# Changes to a minibinder against a domain of Dicer-like protein 2

The target was the Dicer dsRNA-binding fold domain of Dicer-like protein 2 from Pyricularia oryzae.

Target sequence: AKGHLEHFCRVVTRSQQYVDASPEYLVTTKTTAFVGGKPIPILGVTVLLPASLPPNLRQAHSSRDWISERNAKKDAALQAYKMLYEAGLINEHLLPIRESDFVD

Starting binder sequence: SDDDEDREKAMIIIDAVRNLAKNGGNAKEKAKELLLFVEDLLDDLDDEEIRRKLRSAKKFLEKIIAA

Predicted structure:
């Protein structure tokens, strides 16, 4: 999902300007679990998408809390992908819908 | 690095599972919490020795939860 999301962001931004289109991942510690008296941070991630997208489609959040930062990022990317798919901006092969696909 | 932190977290959790087994106190709720952590790390880690230990911990926790 992360690689596909990155490709999508480059495609939708390329037609507009020179801005870096890569998704930005904001990792936060949601809570701290204590296991055997040792702290283990439990993480959530918000992925931020380029401003070329409508404002309501510029962020998504991991659906659960994760110990692994990598898994939290994968989860957030998947949620962003689902959001874009449901909005009709990605086809069922998880590829961006090109500008020509919007104009019949 | 993220890999070093994840390995450290894995060993903390593995030790907690071992202590749960040794002490005989089998709280299902603690086992459910630990199982979520074990499964999270199994999705991420590439270290096969640690992964093997996590798989053993997972099987043990599943037995406690099912009991």
């Amino acid at each position: 999902a992360k690689g596909h999301l990155e490709h999508f962001c480059r495609v939708v931004t390329r037609s507009q300007q020179y801005v870096d289109a890569s998704p930005e991942y904001l990792v936060t510690t949601k809570t701290t679990a204590f296991v055997g008296g040792k702290p283990i941070p439990i993480l959530g991630v918000t992925v931020l998408l380029p401003a070329s997208l409508p404002p309501n489609l510029r962020q998504a959040h991991s659906s659960r809390d994760w110990i692994s930062e990598r898994n939290a990022k994968k989860d957030a990317a998947l949620q962003a992908y689902k959001m874009l798919y449901e909005a009709g901006l990605i086809n069922e092969h998880l590829l961006p819908i090109r500008e020509s696909d919007f104009v019949d | 690095s993220d890999d070093d932190e994840d390995r450290e977290k894995a060993m903390i959790i593995i030790d907690a599972v071992r202590n749960l087994a040794k002490n005989g106190g089998n709280a299902k709720e603690k086992a459910k919490e630990l199982l979520l952590f074990v499964e999270d790390l199994l999705d991420d880690l590439d270290d096969e020795e640690i992964r093997r230990k996590l798989r053993s911990a997972k099987k043990f926790l599943e037995k406690i939860i099912a009991a």

All structures and binding outcomes were computed rather than measured, and may be mistaken.

## K22R and K32E

With K22R and K32E applied to the starting design, the first parent, binding was expected to stay about the same. Binder position 22 in helix 1 kept its positive charge, while position 32 in helix 2 turned negative. Neither had a lasting contact with the target before or after, which probably explained why even a charge reversal mattered so little. The parent was kept.

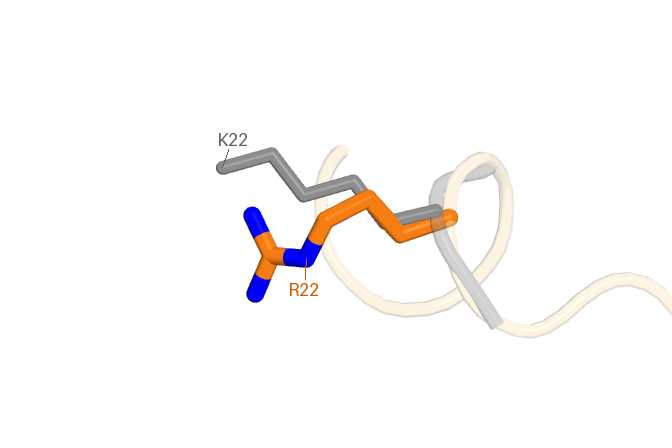
K22R, with the old binder overlaid on the new pose, the old side chain gray and the new one orange; target residues, blue in close-ups, are too distant to appear here. Only one of the repeated predictions is pictured each time, with dashes for its possible hydrogen bonds; the text counts only contacts that most of the models share.

## F37W

The predicted outcome of F37W was no real change in binding. Binder Phe37, in helix 2, lay against a hydrophobic patch formed by target Ala33, Val35, Ile42 and Ile67. Tryptophan held only Ile42 and Ile67, so the larger ring reached less of the patch. Elsewhere, binder Lys9 gained a hydrogen bond to the backbone of target Pro41, while binder Asp40 lost its bond to the backbone of target Ser68. These shifts may have cancelled, and Phe37 stayed.

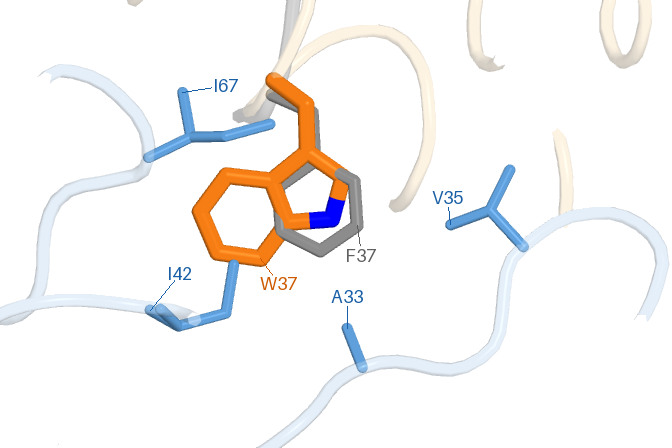
F37W with target Ala33, Val35, Ile42 and Ile67.

## N23A and E48P

The variant carrying N23A and E48P looked neither better nor worse than the parent in the prediction. Binder positions 23, in helix 1, and 48, in helix 3, stayed out of regular contact with the target. Proline can disrupt a helix, but no binding penalty was apparent here. Neither change was carried forward.

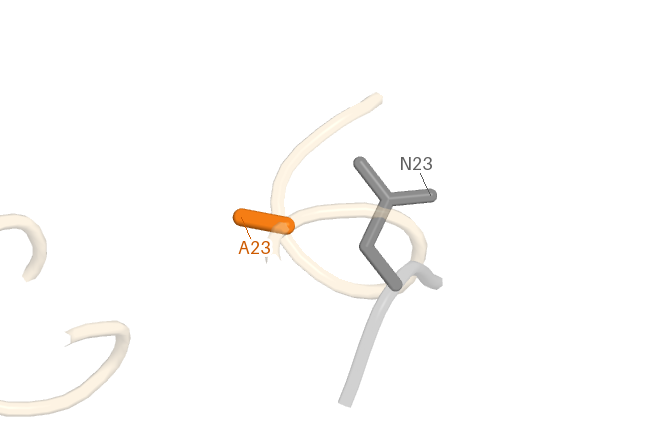
N23A, with no target residue near enough to be drawn.

## D3Y and L41V

For D3Y with L41V, computed binding was about level with the parent. Tyrosine removed the salt bridge from binder Asp3, in helix 1, to target Arg70, although binder Ser1 picked up hydrogen bonding to target Glu69. In helix 2, the smaller Val41 still rested on target Ile67, as leucine had. The interface apparently tolerated this pair without profiting from it, and the parent remained.

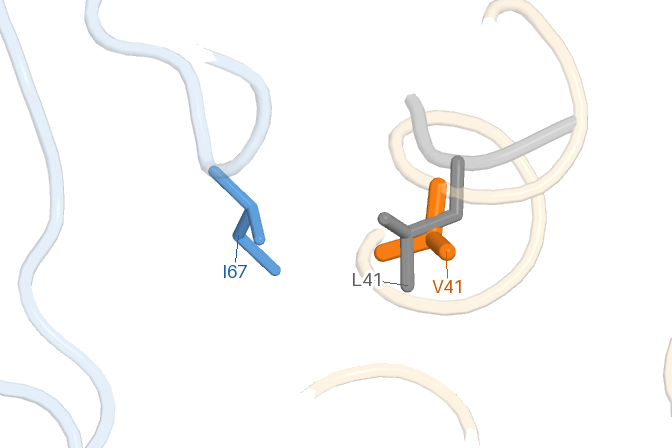
L41V with target Ile67.

## L36Y and D43M

Set against the parent, L36Y with D43M was predicted to outperform it by a wide margin. Both positions lay in binder helix 2, where Leu36 had only grazed target Arg64 and Asp43 had hardly reached target Asn71. Tyr36 now lay along target Arg64 and Asp65, hydrogen bonding to the arginine and to the aspartate's backbone. Met43 settled against target Trp66, whose aromatic face is a natural partner for a flexible, sulfur-bearing side chain.

Other contacts shifted too: binder Asp6 gained a hydrogen bond to target Ser68, while binder Asp44 lost its own bond to that serine and formed a salt bridge with target Lys74. This step could not divide the credit between the changes. Both went into the new parent.

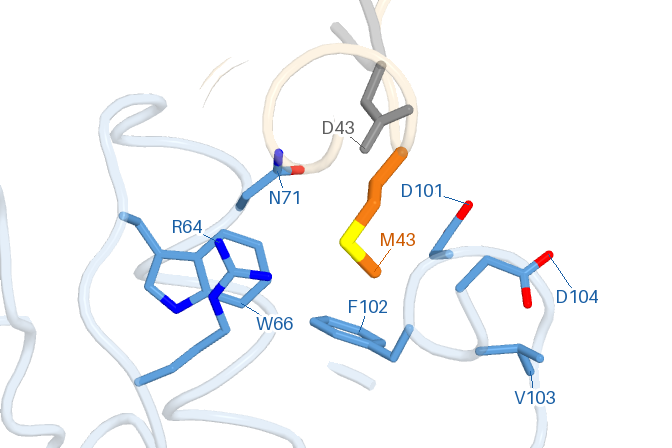
D43M with nearby target residues, including Arg64, Trp66 and Asn71.

## I12R and Y36Q

Together, I12R and Y36Q weakened predicted binding. Binder Ile12, in helix 1, had leaned on target Val35 and Lys38; arginine exchanged that packing for hydrogen bonds to the backbone of target Lys38 and Pro39. Next to it, binder Ile13 came off target Ile40, and in helix 2 Gln36 kept none of the tyrosine's contacts. Lost nonpolar contact along helix 1 was a plausible cause, though the changes were not tested separately. Both were dropped.

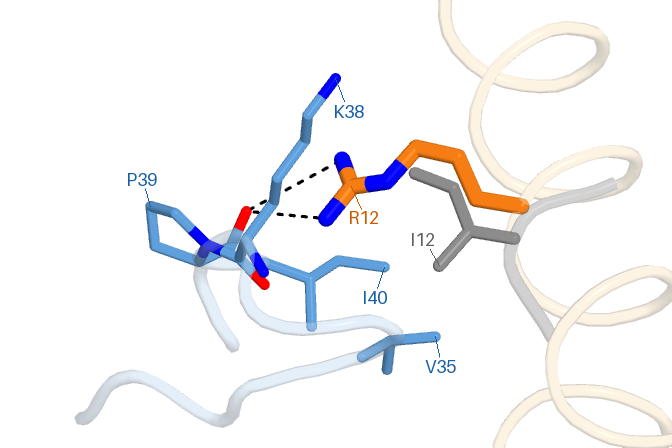
I12R with target Val35, Lys38, Pro39 and Ile40.

## Y36S

When Y36S was applied, binding was expected to persist almost unchanged. The short serine only brushed target Arg64 and gave up the tyrosine's hydrogen bonds, while binder Leu34 and Asp44 gained packing against target Val35 and Arg70, respectively. Tyr36 thus seemed dispensable, however well connected it looked. That hinted that D43M mattered more in the earlier gain, and I12R in the last step's loss, without proving either. The parent kept Tyr36.

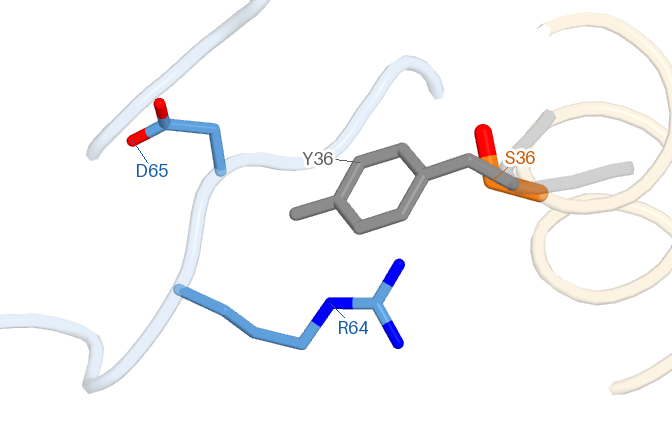
Y36S with target Arg64 and Asp65.

## D44S

The computed outcome of D44S was a gain in binding. Binder Asp44, in helix 2, had formed salt bridges with target Arg70 and Lys74. Serine instead hydrogen bonded to target Ser68 and, through its own backbone, to Arg70. Exposed salt bridges often yield little once the cost of stripping water from the charges is paid, so a small neutral residue may simply have fitted more comfortably. This variant became the parent.

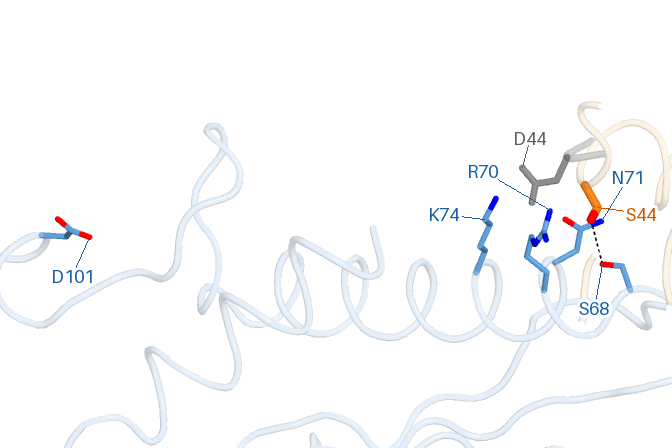
D44S with target Ser68, Arg70, Asn71, Lys74 and Asp101.

## Y36R and F37Y

The variant with Y36R and F37Y looked, as modelled, like a slightly worse binder than the parent. Binder Arg36 found no stable partner, perhaps because target Arg64 carried the same charge. Binder Tyr37 still covered target Ala33, Val35 and Ile67 but lost Ile42, and it brought a hydroxyl to a nonpolar patch. Either change could have caused the small decline, and neither was retained.

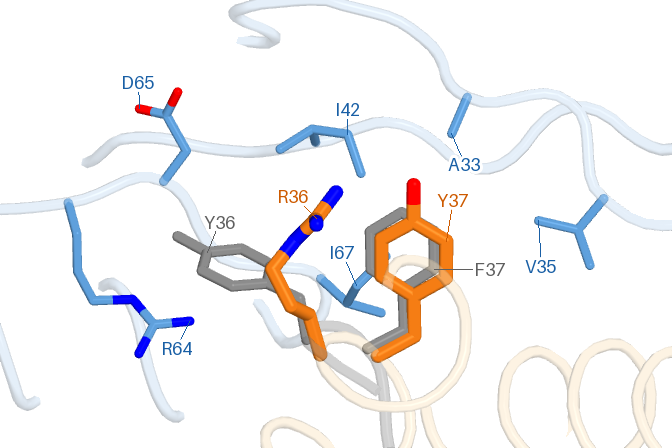
F37Y and Y36R with target Ala33, Val35, Ile42, Arg64, Asp65 and Ile67.

## L41W

For L41W, predicted binding was far lower. Binder Leu41 had sat against target Ile67, but with tryptophan the complex could not be modelled reliably, leaving no new contacts to interpret. Since valine had been tolerated here in an earlier pair, the likeliest reading was that the site had no room for an indole ring. Leu41 stayed.

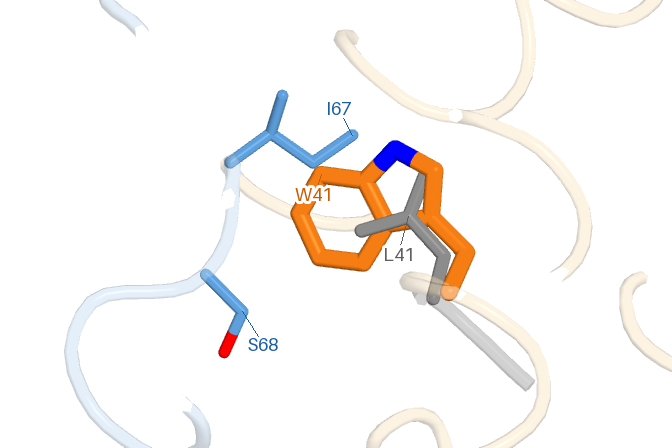
L41W with target Ile67 and Ser68.

## Y36K and S44W

Compared with the parent, Y36K with S44W was predicted to underperform. Binder Lys36 merely skimmed target Arg64. Binder Trp44 kept the backbone hydrogen bond to target Arg70, lost the bond to Ser68, and spread over target Asn71 and Lys74, hydrogen bonding to the asparagine. The added packing did not translate into a gain; bulk at position 44 or like charges at position 36 may have been responsible. The pair was set aside.

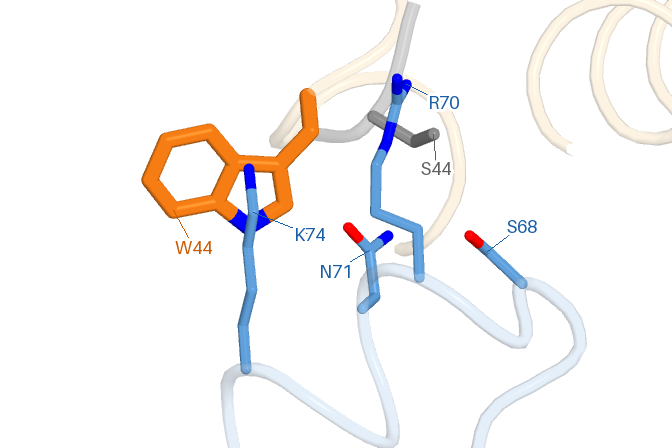
S44W with target Ser68, Arg70, Asn71 and Lys74.

## A27D and K30E

A27D and K30E together slightly strengthened predicted binding. Binder position 27, in the loop before helix 2, made no persistent target contact in either form. In helix 2, Lys30 had faintly touched target Phe34, whereas Glu30 had no regular partner. Binder Ser44 also lost its hydrogen bond to target Ser68, suggesting that this bond was not essential. The binder became more negative, but the contacts did not explain the gain. Both changes passed into the new parent.

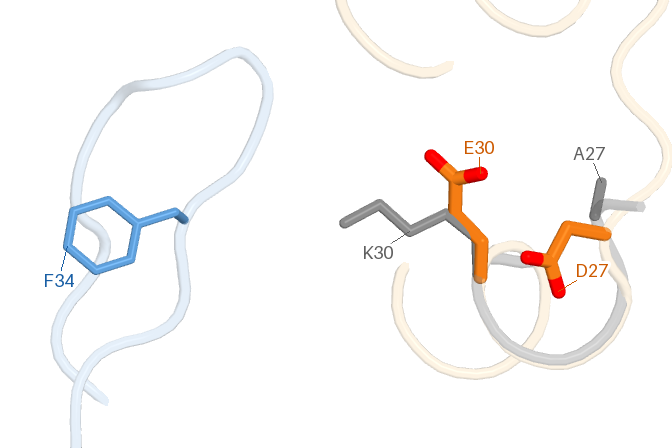
K30E and A27D with target Phe34.

## S1Q

With S1Q in place, binding was expected to remain much as it was. Neither serine nor glutamine at the binder's N-terminus held on to the target. Binder Tyr36 regained some packing against target Asp65, to no evident benefit, and the parent was unchanged.

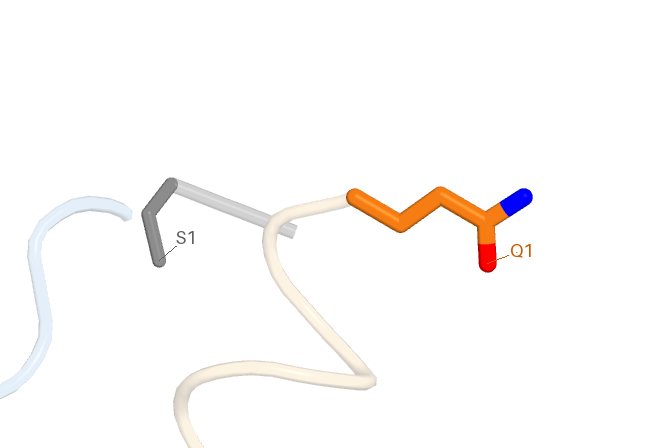
S1Q, with the old binder overlaid on the new pose and no target residue close enough to show.

## F37M and M43L

The modelled outcome of F37M with M43L was no appreciable change in binding. Binder Met37 reached target Val35 and Ile67 but not Ala33 or Ile42, and binder Leu43 took over the contact with target Trp66. The salt bridge from binder Asp3 to target Arg70 also disappeared. Hydrophobic character seemed to matter more at positions 37 and 43 than the exact side chain. The parent kept Phe37 and Met43.

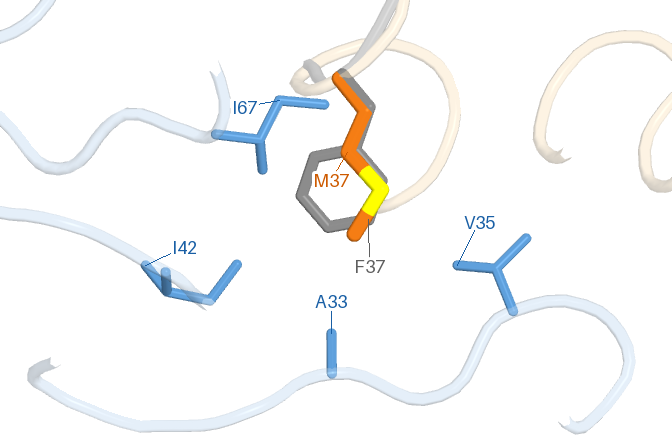
F37M with target Ala33, Val35, Ile42 and Ile67.

## S1N and I13V

The S1N and I13V variant looked slightly weaker than the parent in the prediction. Binder Asn1, like the serine, did not engage the target. In helix 1, Ile13 had rested on target Ile40, whereas valine, a carbon shorter, made only glancing contact with target Val35, Ile40 and Ile67. That looser fit was the more plausible source of the small loss. Neither change was kept.

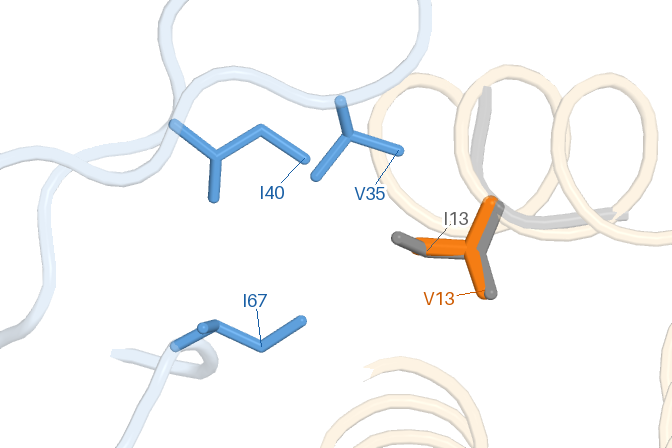
I13V with target Val35, Ile40 and Ile67.

## S1N and A16L

For S1N with A16L, computed binding was lower. Binder Asn1 again found no partner. Ala16, in helix 1, had only just reached target Val35, and leucine now pressed against Val35 and Gly36. The extra contact did not itself explain the loss, though a larger side chain may have crowded a place where the chains came close. The parent stood.

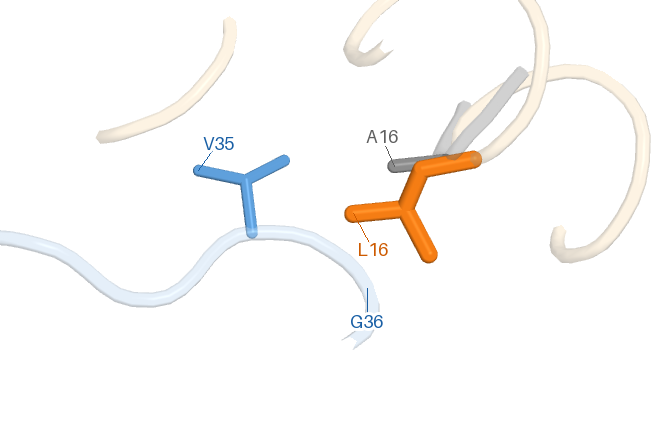
A16L with target Val35 and Gly36.

## F37S and D40S

Against the parent, F37S with D40S was predicted to fall far short. Binder Ser37 left the hydrophobic patch almost bare, with only a trace of contact to target Ile67. Binder Ser40, in helix 2, preserved the aspartate's hydrogen bonds to the backbone of target Ile67 and Ser68, and from its own backbone to Asn71. However, it lost the side-chain bond to Asn71 and the packing against Trp66 and Ile67, while binder Tyr36 lost its hydrogen bond to target Arg64. Stripping the centre of the interface probably caused the drop, although the share of each change was unknown. Both were discarded.

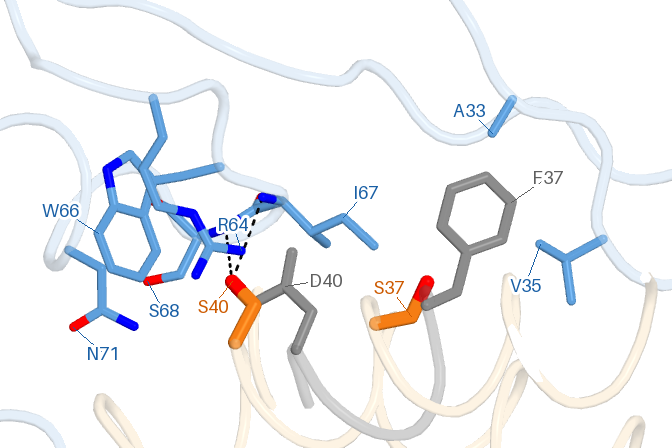
D40S and F37S with target Ala33, Val35, Arg64, Trp66, Ile67, Ser68 and Asn71.

## The final design and what the predictions favored

The best design carried A27D, K30E, L36Y, D43M and D44S, and was predicted to bind far better than the start, with a confidently modelled interface.

Final binder sequence: SDDDEDREKAMIIIDAVRNLAKNGGNDKEEAKELLYFVEDLLMSLDDEEIRRKLRSAKKFLEKIIAA

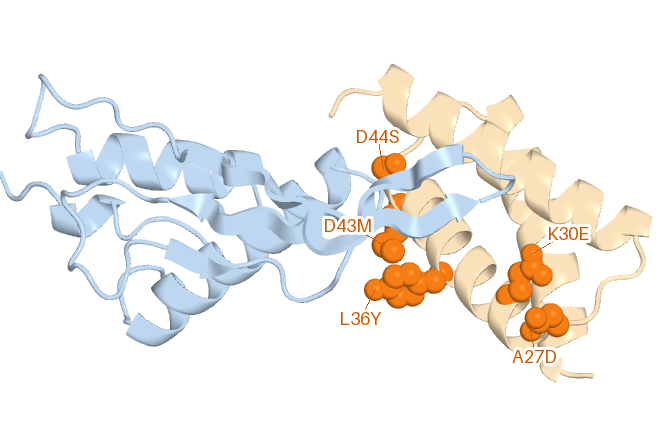
The whole final complex, with the target pale blue, the binder pale orange and the side chains that differ from the start as orange spheres.

The predictions favored a binder whose helix 2 covered target Trp66, Ile67 and the adjoining strand residues with nonpolar side chains. That meant a sizeable hydrophobic residue at binder position 37 (phenylalanine, with tryptophan or methionine tolerated), leucine or valine at 41, and methionine or leucine at 43. Among these, binder Asp40 supplied hydrogen bonds to target Ile67, Ser68 and Asn71, and a small neutral serine was preferred to aspartate at 44. In helix 1, Ile12 and Ile13 extended the packing over target Val35, Lys38 and Ile40. Binder position 36 accepted tyrosine or serine, and the acidic pair at 27 and 30 helped slightly for reasons that remained unclear.

The predictions went most strongly against tryptophan at binder position 41 and against serines at 37 and 40 together. On the less certain evidence of other paired changes, they also favored avoiding arginine at 12, a shorter side chain at 13, a positive charge at 36, and added bulk at 16 or 44.